The target is a NarL/FixJ family DNA-binding response regulator from Actinomycetes.

Target sequence: MKRPGPIRVVLVDDHTLFREGLKEVLGTASDIEIVGAGGSGPEAVELTAEHEPDVLLLDVEMPGAGVTATIRQVLGQRPDTQIIVLTMHDDAELVREVLEAGASAYLLKTILRDELLAAVRSVRSSANILLAVSRGTVEQLDRRPPGSGGPGEALTQREREIMILASDALSNQQIASRLHITEATVKRHLTNAYAKLNAVSRVDAIRKAVARRIIPDGRRLSR

Starting nanobody binder, numbered sequentially along the chain: EVQLVESGGGLVQPGRSLTLSCAASGFPFLINPMGWYRQAPGKQRELVAAILLSKINYADSVKGRFTISRDNAKNSIYLQMNSLRPEDTALYYCAKLRRLGGDLLPGPRPDYWGQGTQVTVSS

Predicted structure:
């Protein structure tokens, strides 16, 4: 079906200056029209229902239930809206969760203005999911999914990051929120890390990881 | 150009197994959802299984008997069909899917289809 007129875009980012910069960039294109703007997940859902946009530009770090829940809510109401996630996070597990939730693209905020314009045009007309992340992140997507691994294997980068946050006494929910992934995914990574460390508990895993210098000792010297 | 080439169909007896293959080209294979559909005589084309990254969905009629898998190095998906029944007789299509909703499946809208490979389960 052909749709006459410009590509209608809602943009949602809680950083006012960045949001205004996006409006300016998109405003340079005569085939793109910004029909709404907001700063939160609930606003993304509301604005999408109100404006029925072709494209939702969605930031990861926003107040609300998190990016994957927001994606599911938007697509539950507007399945034809193409969601482009635009973020500073170059993270394979976040890419996986965002794409599995139904997003049409995952782009780093470091992309050039012409690349952003091309992506907005492409997701409306193309069936292909778009990805603009580092080559290392793409290679990590090609690897085994979370939830597998055995004793003696080294921790992955993601498992190490999660162990560091755990050593700082963050709960699984807090870790999930910090990393913009689901709590279920955090639990799977921890299970793999425990198996690799041959650990019997969270405390045991942290102790072993610090002792083996896999993660830093987060405590300063105290006397 | 998107190309999807199915193979592995044939005539088999009930209770036997068969593996279908689909070689894909012309699009970024790793991050685009793919699936298997089938069309029995006189029926509409229906989804059998779909895969995106680590997310896999099956039609209820094939759960426990069929397994979808992917090989990113070969840009291929596979359908391992075990415990075949006469009701599984159909033309099987490889498809490149379009993402809809918050799920891989409800109501997939395939953008591209293969030509199909016939599976016939008959005693």
């Amino acid at each position: 079906m052909k749709r006459p007129g410009p590509i209608r875009v809602v943009l949602v980012d809680d950083h006012t200056l960045f949001r205004e910069g996006l409006k300016e960039v998109l405003g340079t294109a005569s085939d793109i029209e910004i029909v709404g703007a907001g700063g939160s997940g609930p606003e993304a859902v509301e604005l999408t229902a109100e404006h029925e946009p072709d494209v939702l530009l969605l930031d990861v770090e926003m107040p609300g239930a998190g990016v994957t829940a927001t994606i599911r809510q938007v697509l539950g109401q507007r399945p034809d809206t193409q969601i482009i996630v635009l973020t500073m996070h170059d993270d394979a597990e976040l890419v996986r969760e965002v794409l599995e939730a139904g997003a049409s693209a995952y782009l780093l905020k470091t992309i050039l203005r012409d690349e952003l314009l091309a992506a907005v045009r492409s997701v409306r007309s193309s069936a292909n999911i778009l990805l603009a992340v580092s080559r290392g992140t793409v290679e990590q997507l090609d690897r085994r999914p979370p939830g597998s691994g055995g004793p003696g294997e080294a921790l992955t980068q993601r498992e190490r990051e999660i162990m560091i946050l755990a050593s700082d006494a963050l709960s699984n929910q807090q870790i999930a929120s910090r990393l913009h992934i689901t709590e279920a995914t955090v639990k799977r990574h921890l299970t793999n890390a425990y198996a690799k460390l041959n650990a019997v508990s969270r405390v045991d895993a942290i102790r072993k990881a610090v002792a083996r210098r896999i993660i830093p000792d987060g405590r300063r010297l105290s006397r | 150009e998107v190309q999807l080439v199915e193979s592995g169909g044939g005539l088999v007896q009930p209770g036997r197994s068969l593996t279908l293959s689909c070689a894909a080209s012309g699009f970024p294979f790793l991050i685009n959802p793919m699936g298997w559909y089938r069309q029995a005589p006189g029926k509409q084309r229906e989804l059998v299984a779909a895969i995106l990254l680590s997310k896999i969905n099956y039609a209820d009629s094939v759960k426990g008997r069929f397994t979808i898998s992917r090989d990113n190095a070969k840009n291929s998906i596979y359908l391992q069909m075990n415990s075949l029944r006469p009701e599984d007789t159909a033309l099987y299509y490889c498809a490149k899917l379009r993402r809809l909703g918050g799920d891989l499946l409800p109501g997939p809208r395939p953008d591209y289809w293969g030509q199909g490979t016939q599976v016939t389960v008959s005693s």

All structures and outcomes here are computed predictions, untested by experiment.

Step 1. Binder N32, in CDR1, hydrogen-bonds to the backbone of target I129. How is predicted binding affected by N32V?

Result: Negatively, so the starting design remains the parent sequence. V32 has no lasting target contact. Binder K96 also loses its hydrogen bond to target N128, while binder R99 gains one to target Q82. A hydrophobic side chain probably suits this polar spot poorly.

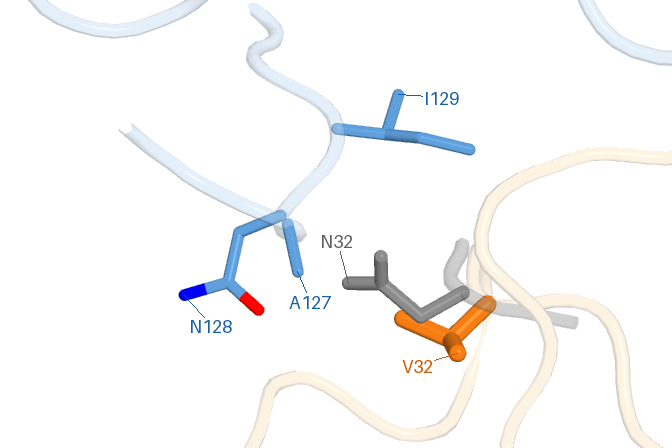
N32V beside target A127, N128 and I129, with the old side chain gray, the new one orange and target residues blue. Each close-up shows one of several predicted models, with close polar atoms joined by dashes; the text goes by what most predictions agree on, which may be fewer bonds.

Step 2. In CDR3, binder R99 hydrogen-bonds to the backbone of target L99 and E100 and rests against target E100 and G102. If we make R99P, do we lose predicted affinity?

Result: Yes, it falls sharply in the model, and R99 stays. No reliable bound arrangement emerges. Proline cannot donate arginine's hydrogen bonds and may also distort the loop.

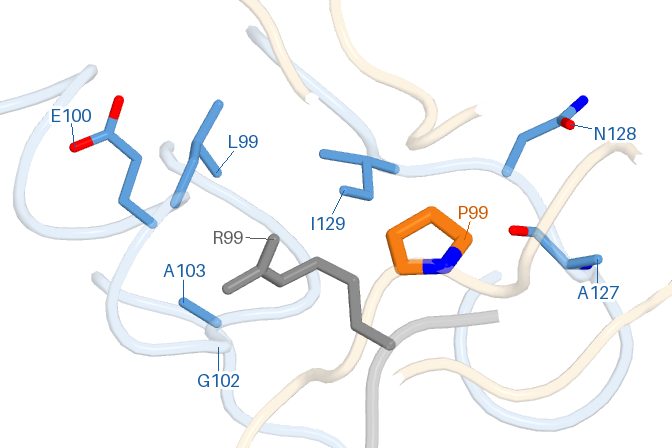
R99P overlaid on the parent's pose, near target L99, E100 and G102.

Step 3. Binder G102, in CDR3, only grazes target R72, L75, E100 and A101. With G102L, is modelled binding tightened or loosened?

Result: Greatly loosened, by the look of the prediction, so glycine is kept. The variant cannot be placed with confidence. The loop may need glycine's flexibility or small size.

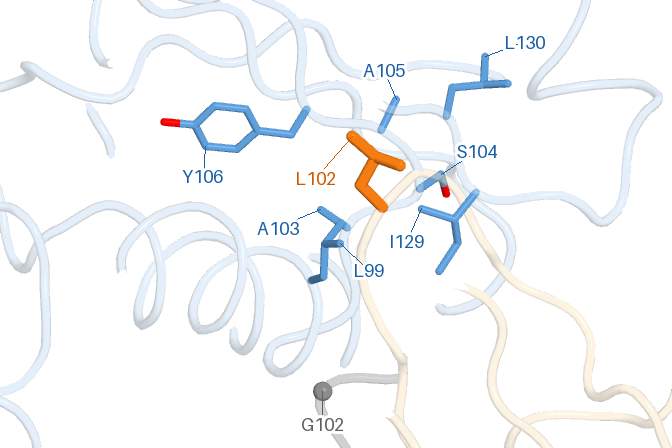
Binder G102L overlaid on the parent's pose, near target L99, A103 and I129.

Step 4. Binder N32 bonds to the backbone of target I129. What effect does N32S have on computed affinity?

Result: None discernible, and the parent sequence stands. S32 makes no persistent target contact, which suggests that the hydrogen bond is dispensable if the residue stays small, neutral and polar.

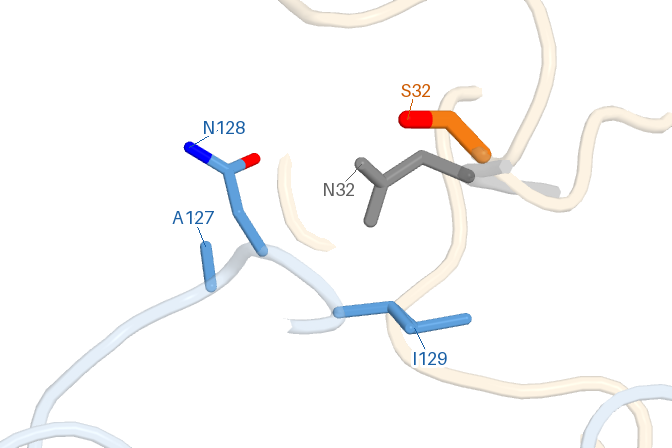
N32S beside target A127, N128 and I129.

Step 5. How is predicted binding affected by N32R, which puts a long, positive side chain on the binder residue bonded to target I129?

Result: Negatively, and the change is dropped. The bound pose is uncertain, so contacts offer no explanation, though arginine may be too long for this site.

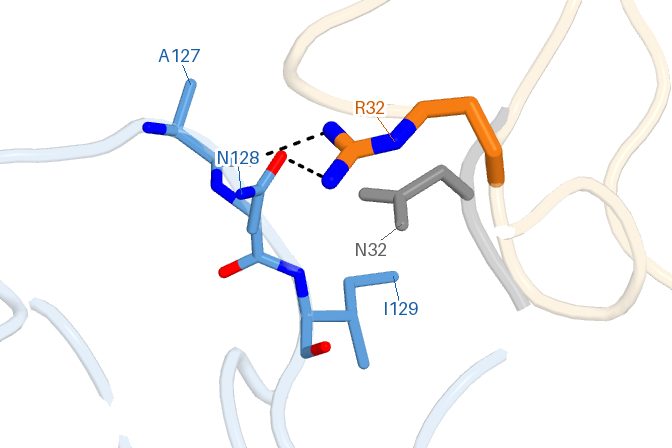
N32R with target A127, N128 and I129.

Step 6. Binder G101, in CDR3, brushes target L75, P79 and A101. If we make G101Y, do we lose predicted affinity?

Result: Yes, the modelled loss is large, and G101 is retained. No convincing complex is found. An aromatic ring may crowd the target or disturb a turn that depends on glycine.

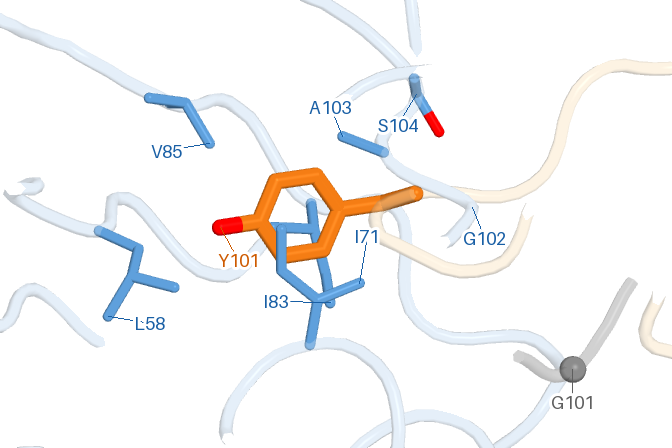
G101Y overlaid on the parent's pose, near target I71, I83 and A103.

Step 7. Binder L52, in CDR2, makes only glancing contact with target L99 and E100. With L52V, is modelled binding tightened or loosened?

Result: Much loosened, according to the prediction, so L52 stays. The variant has no dependable pose. Leucine's sparse contacts do not explain so large an effect; perhaps it supports the shape of CDR2.

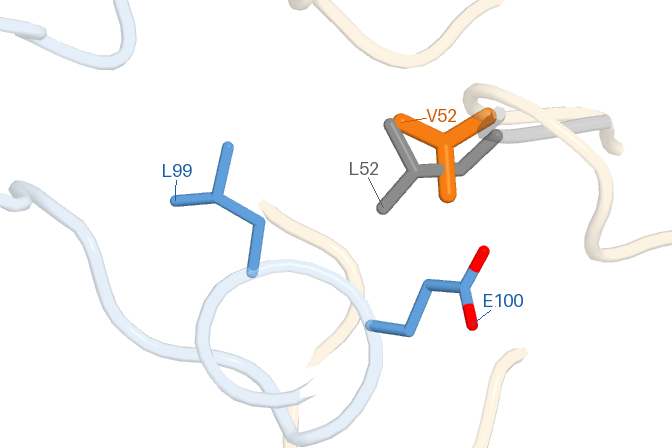
L52V beside target L99 and E100.

Step 8. N32L replaces the binder amide that bonds to target I129 with a nonpolar group of similar size. What is the effect on computed affinity?

Result: It decreases steeply, and N32 is kept. The model cannot settle on a bound position. As with valine, loss of polarity is a plausible cause, perhaps compounded by leucine's greater bulk.

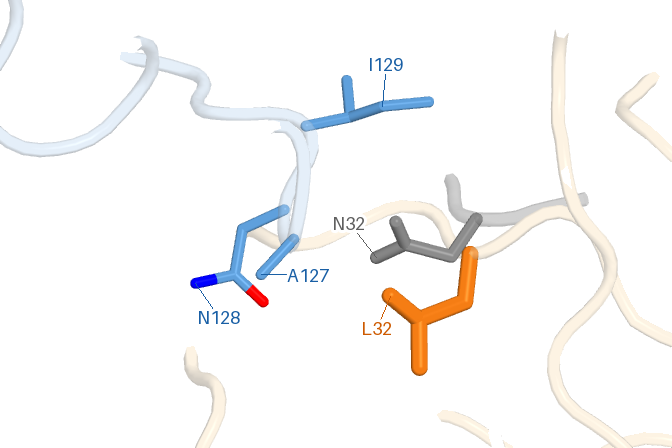
N32L beside target A127, N128 and I129.

Step 9. Binder R99 reaches the backbone of target L99 and E100. How is predicted binding affected by R99L?

Result: Very negatively, leaving the parent sequence as it is. No trustworthy pose results. Since leucine fares as poorly as proline, the likely problem in both is losing arginine's charged, hydrogen-bonding tip.

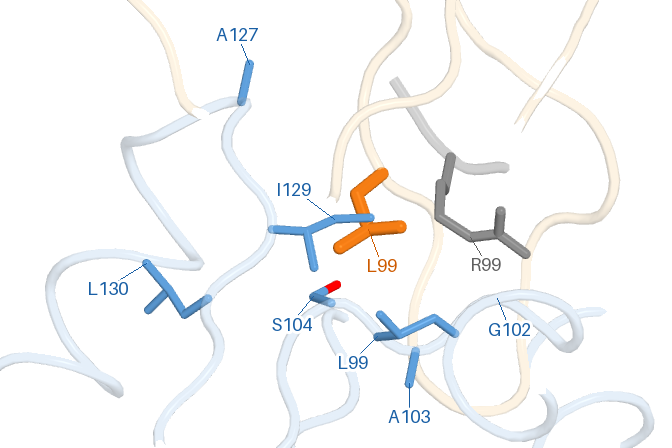
R99L overlaid on the parent's pose, near target L99, G102 and A103.

Step 10. Binder D111, in CDR3, scarcely meets target A127. If we make D111A, do we lose predicted affinity?

Result: No, the model says we gain it, and D111A enters the parent sequence. A111 nestles against target A127, and binder P33 now contacts target I129. A methyl group probably suits the neighbouring alanine better than a carboxylate, which is costly to strip of water.

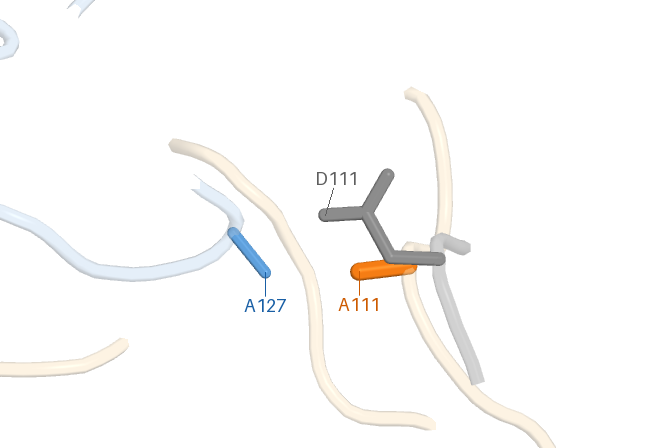
D111A beside target A127.

Step 11. Binder R109, in CDR3, has no sustained contact with the target. With R109P, is modelled binding tightened or loosened?

Result: Tightened, by the look of the prediction, and the change is carried forward. P109 makes no regular contact either, so contacts do not explain the gain. Proline may stiffen the loop in a useful shape.

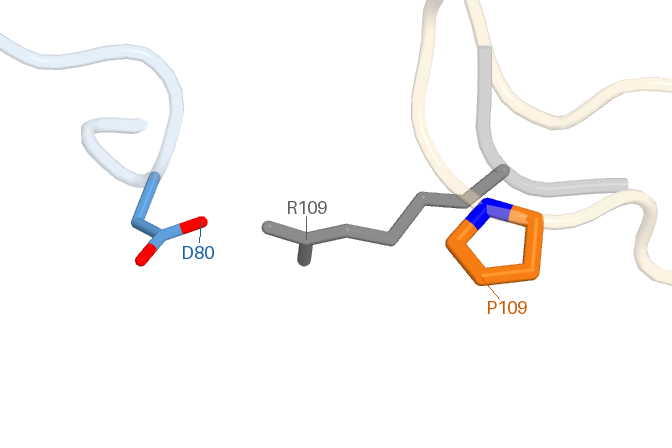
R109P shown with target D80.

Step 12. Binder K96, in CDR3, hydrogen-bonds to target N128 and the backbone of target A127. What effect does K96H have on computed affinity?

Result: It increases, and K96H joins the parent sequence. H96 keeps the N128 bond and trades the A127 bond for packing. Binder R99 gains a bond to the backbone of target A103, and binder L100 meets target P79. The compact ring may let CDR3 sit more snugly.

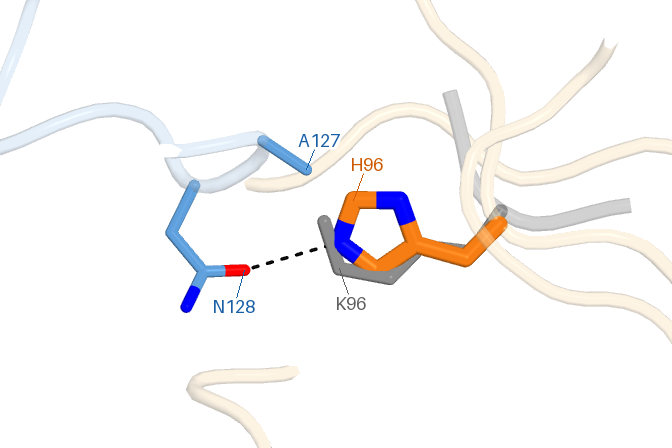
K96H beside target A127 and N128.

Step 13. Binder N32 now lies against target N128 while bonding to the backbone of target I129. How is predicted binding affected by N32D?

Result: Negatively, so asparagine remains. D32 keeps both contacts and adds a hydrogen bond to N128, so the contacts do not account for the loss. Partly burying a negative charge may cost more than that bond returns.

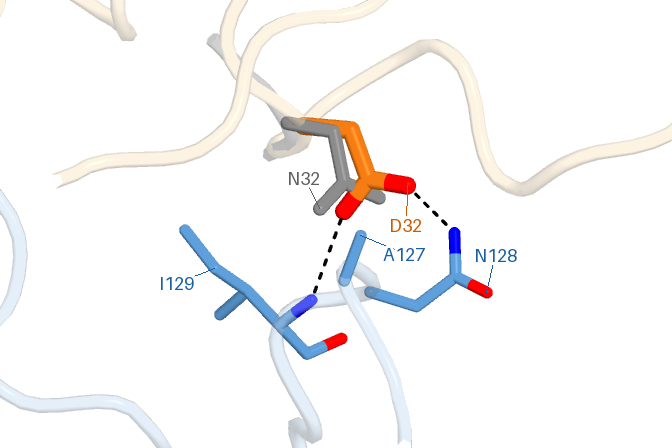
N32D beside target A127, N128 and I129.

Step 14. Binder L53, in CDR2, presses against R96, L99 and E100 on a target helix. If we make L53V, do we lose predicted affinity?

Result: Yes, it falls a long way in the model, and L53 is kept. V53 touches only R96, and a hydrogen bond gained between binder S54 and target E100 does not compensate. Valine seems too short to span this helical surface.

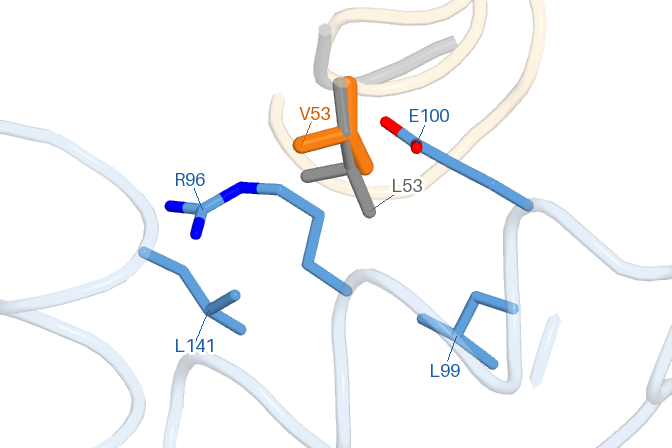
L53V with target R96, L99, E100 and L141.

The best design combines D111A, R109P and K96H. It has a confidently modelled interface and is predicted to bind far better than the start.

Final sequence: EVQLVESGGGLVQPGRSLTLSCAASGFPFLINPMGWYRQAPGKQRELVAAILLSKINYADSVKGRFTISRDNAKNSIYLQMNSLRPEDTALYYCAHLRRLGGDLLPGPPPAYWGQGTQVTVSS

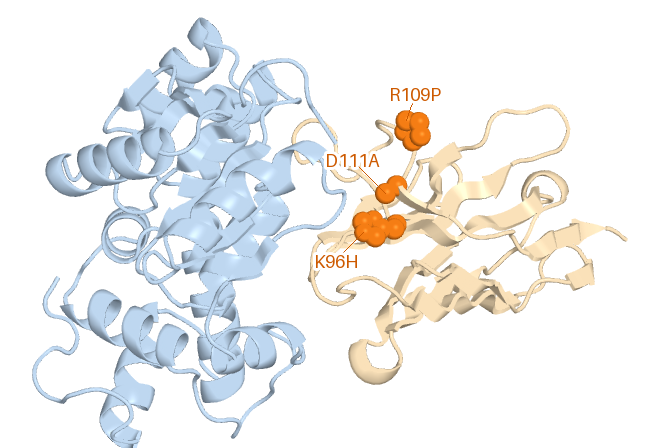
The final complex, with the target pale blue, the binder pale orange and side chains that differ from the start as orange spheres.

Against this target, the predictions favor hydrophobic packing from CDR1 and CDR2. Binder L30 covers target L141 and D142, binder I31 meets target L99, I129 and L131, binder L52 rests on target I129, and binder L53 spans target R96, L99 and E100. Hydrogen bonds complete the interface, from binder S54 and K55 to target E100, binder N72 to target D142, and binder R99 to the backbone of target L99 and A103.

Along the target loop from A127 to I129, the preferred binder residues are histidine at 96, alanine at 111 and a small, neutral, polar residue at 32. Elsewhere in CDR3, the predictions favor proline at 109 and glycine at 101 and 102. They argue against bulky replacements for those glycines, shortening binder L52 or L53 to valine, giving up binder R99, and placing a charged or hydrophobic side chain at 32.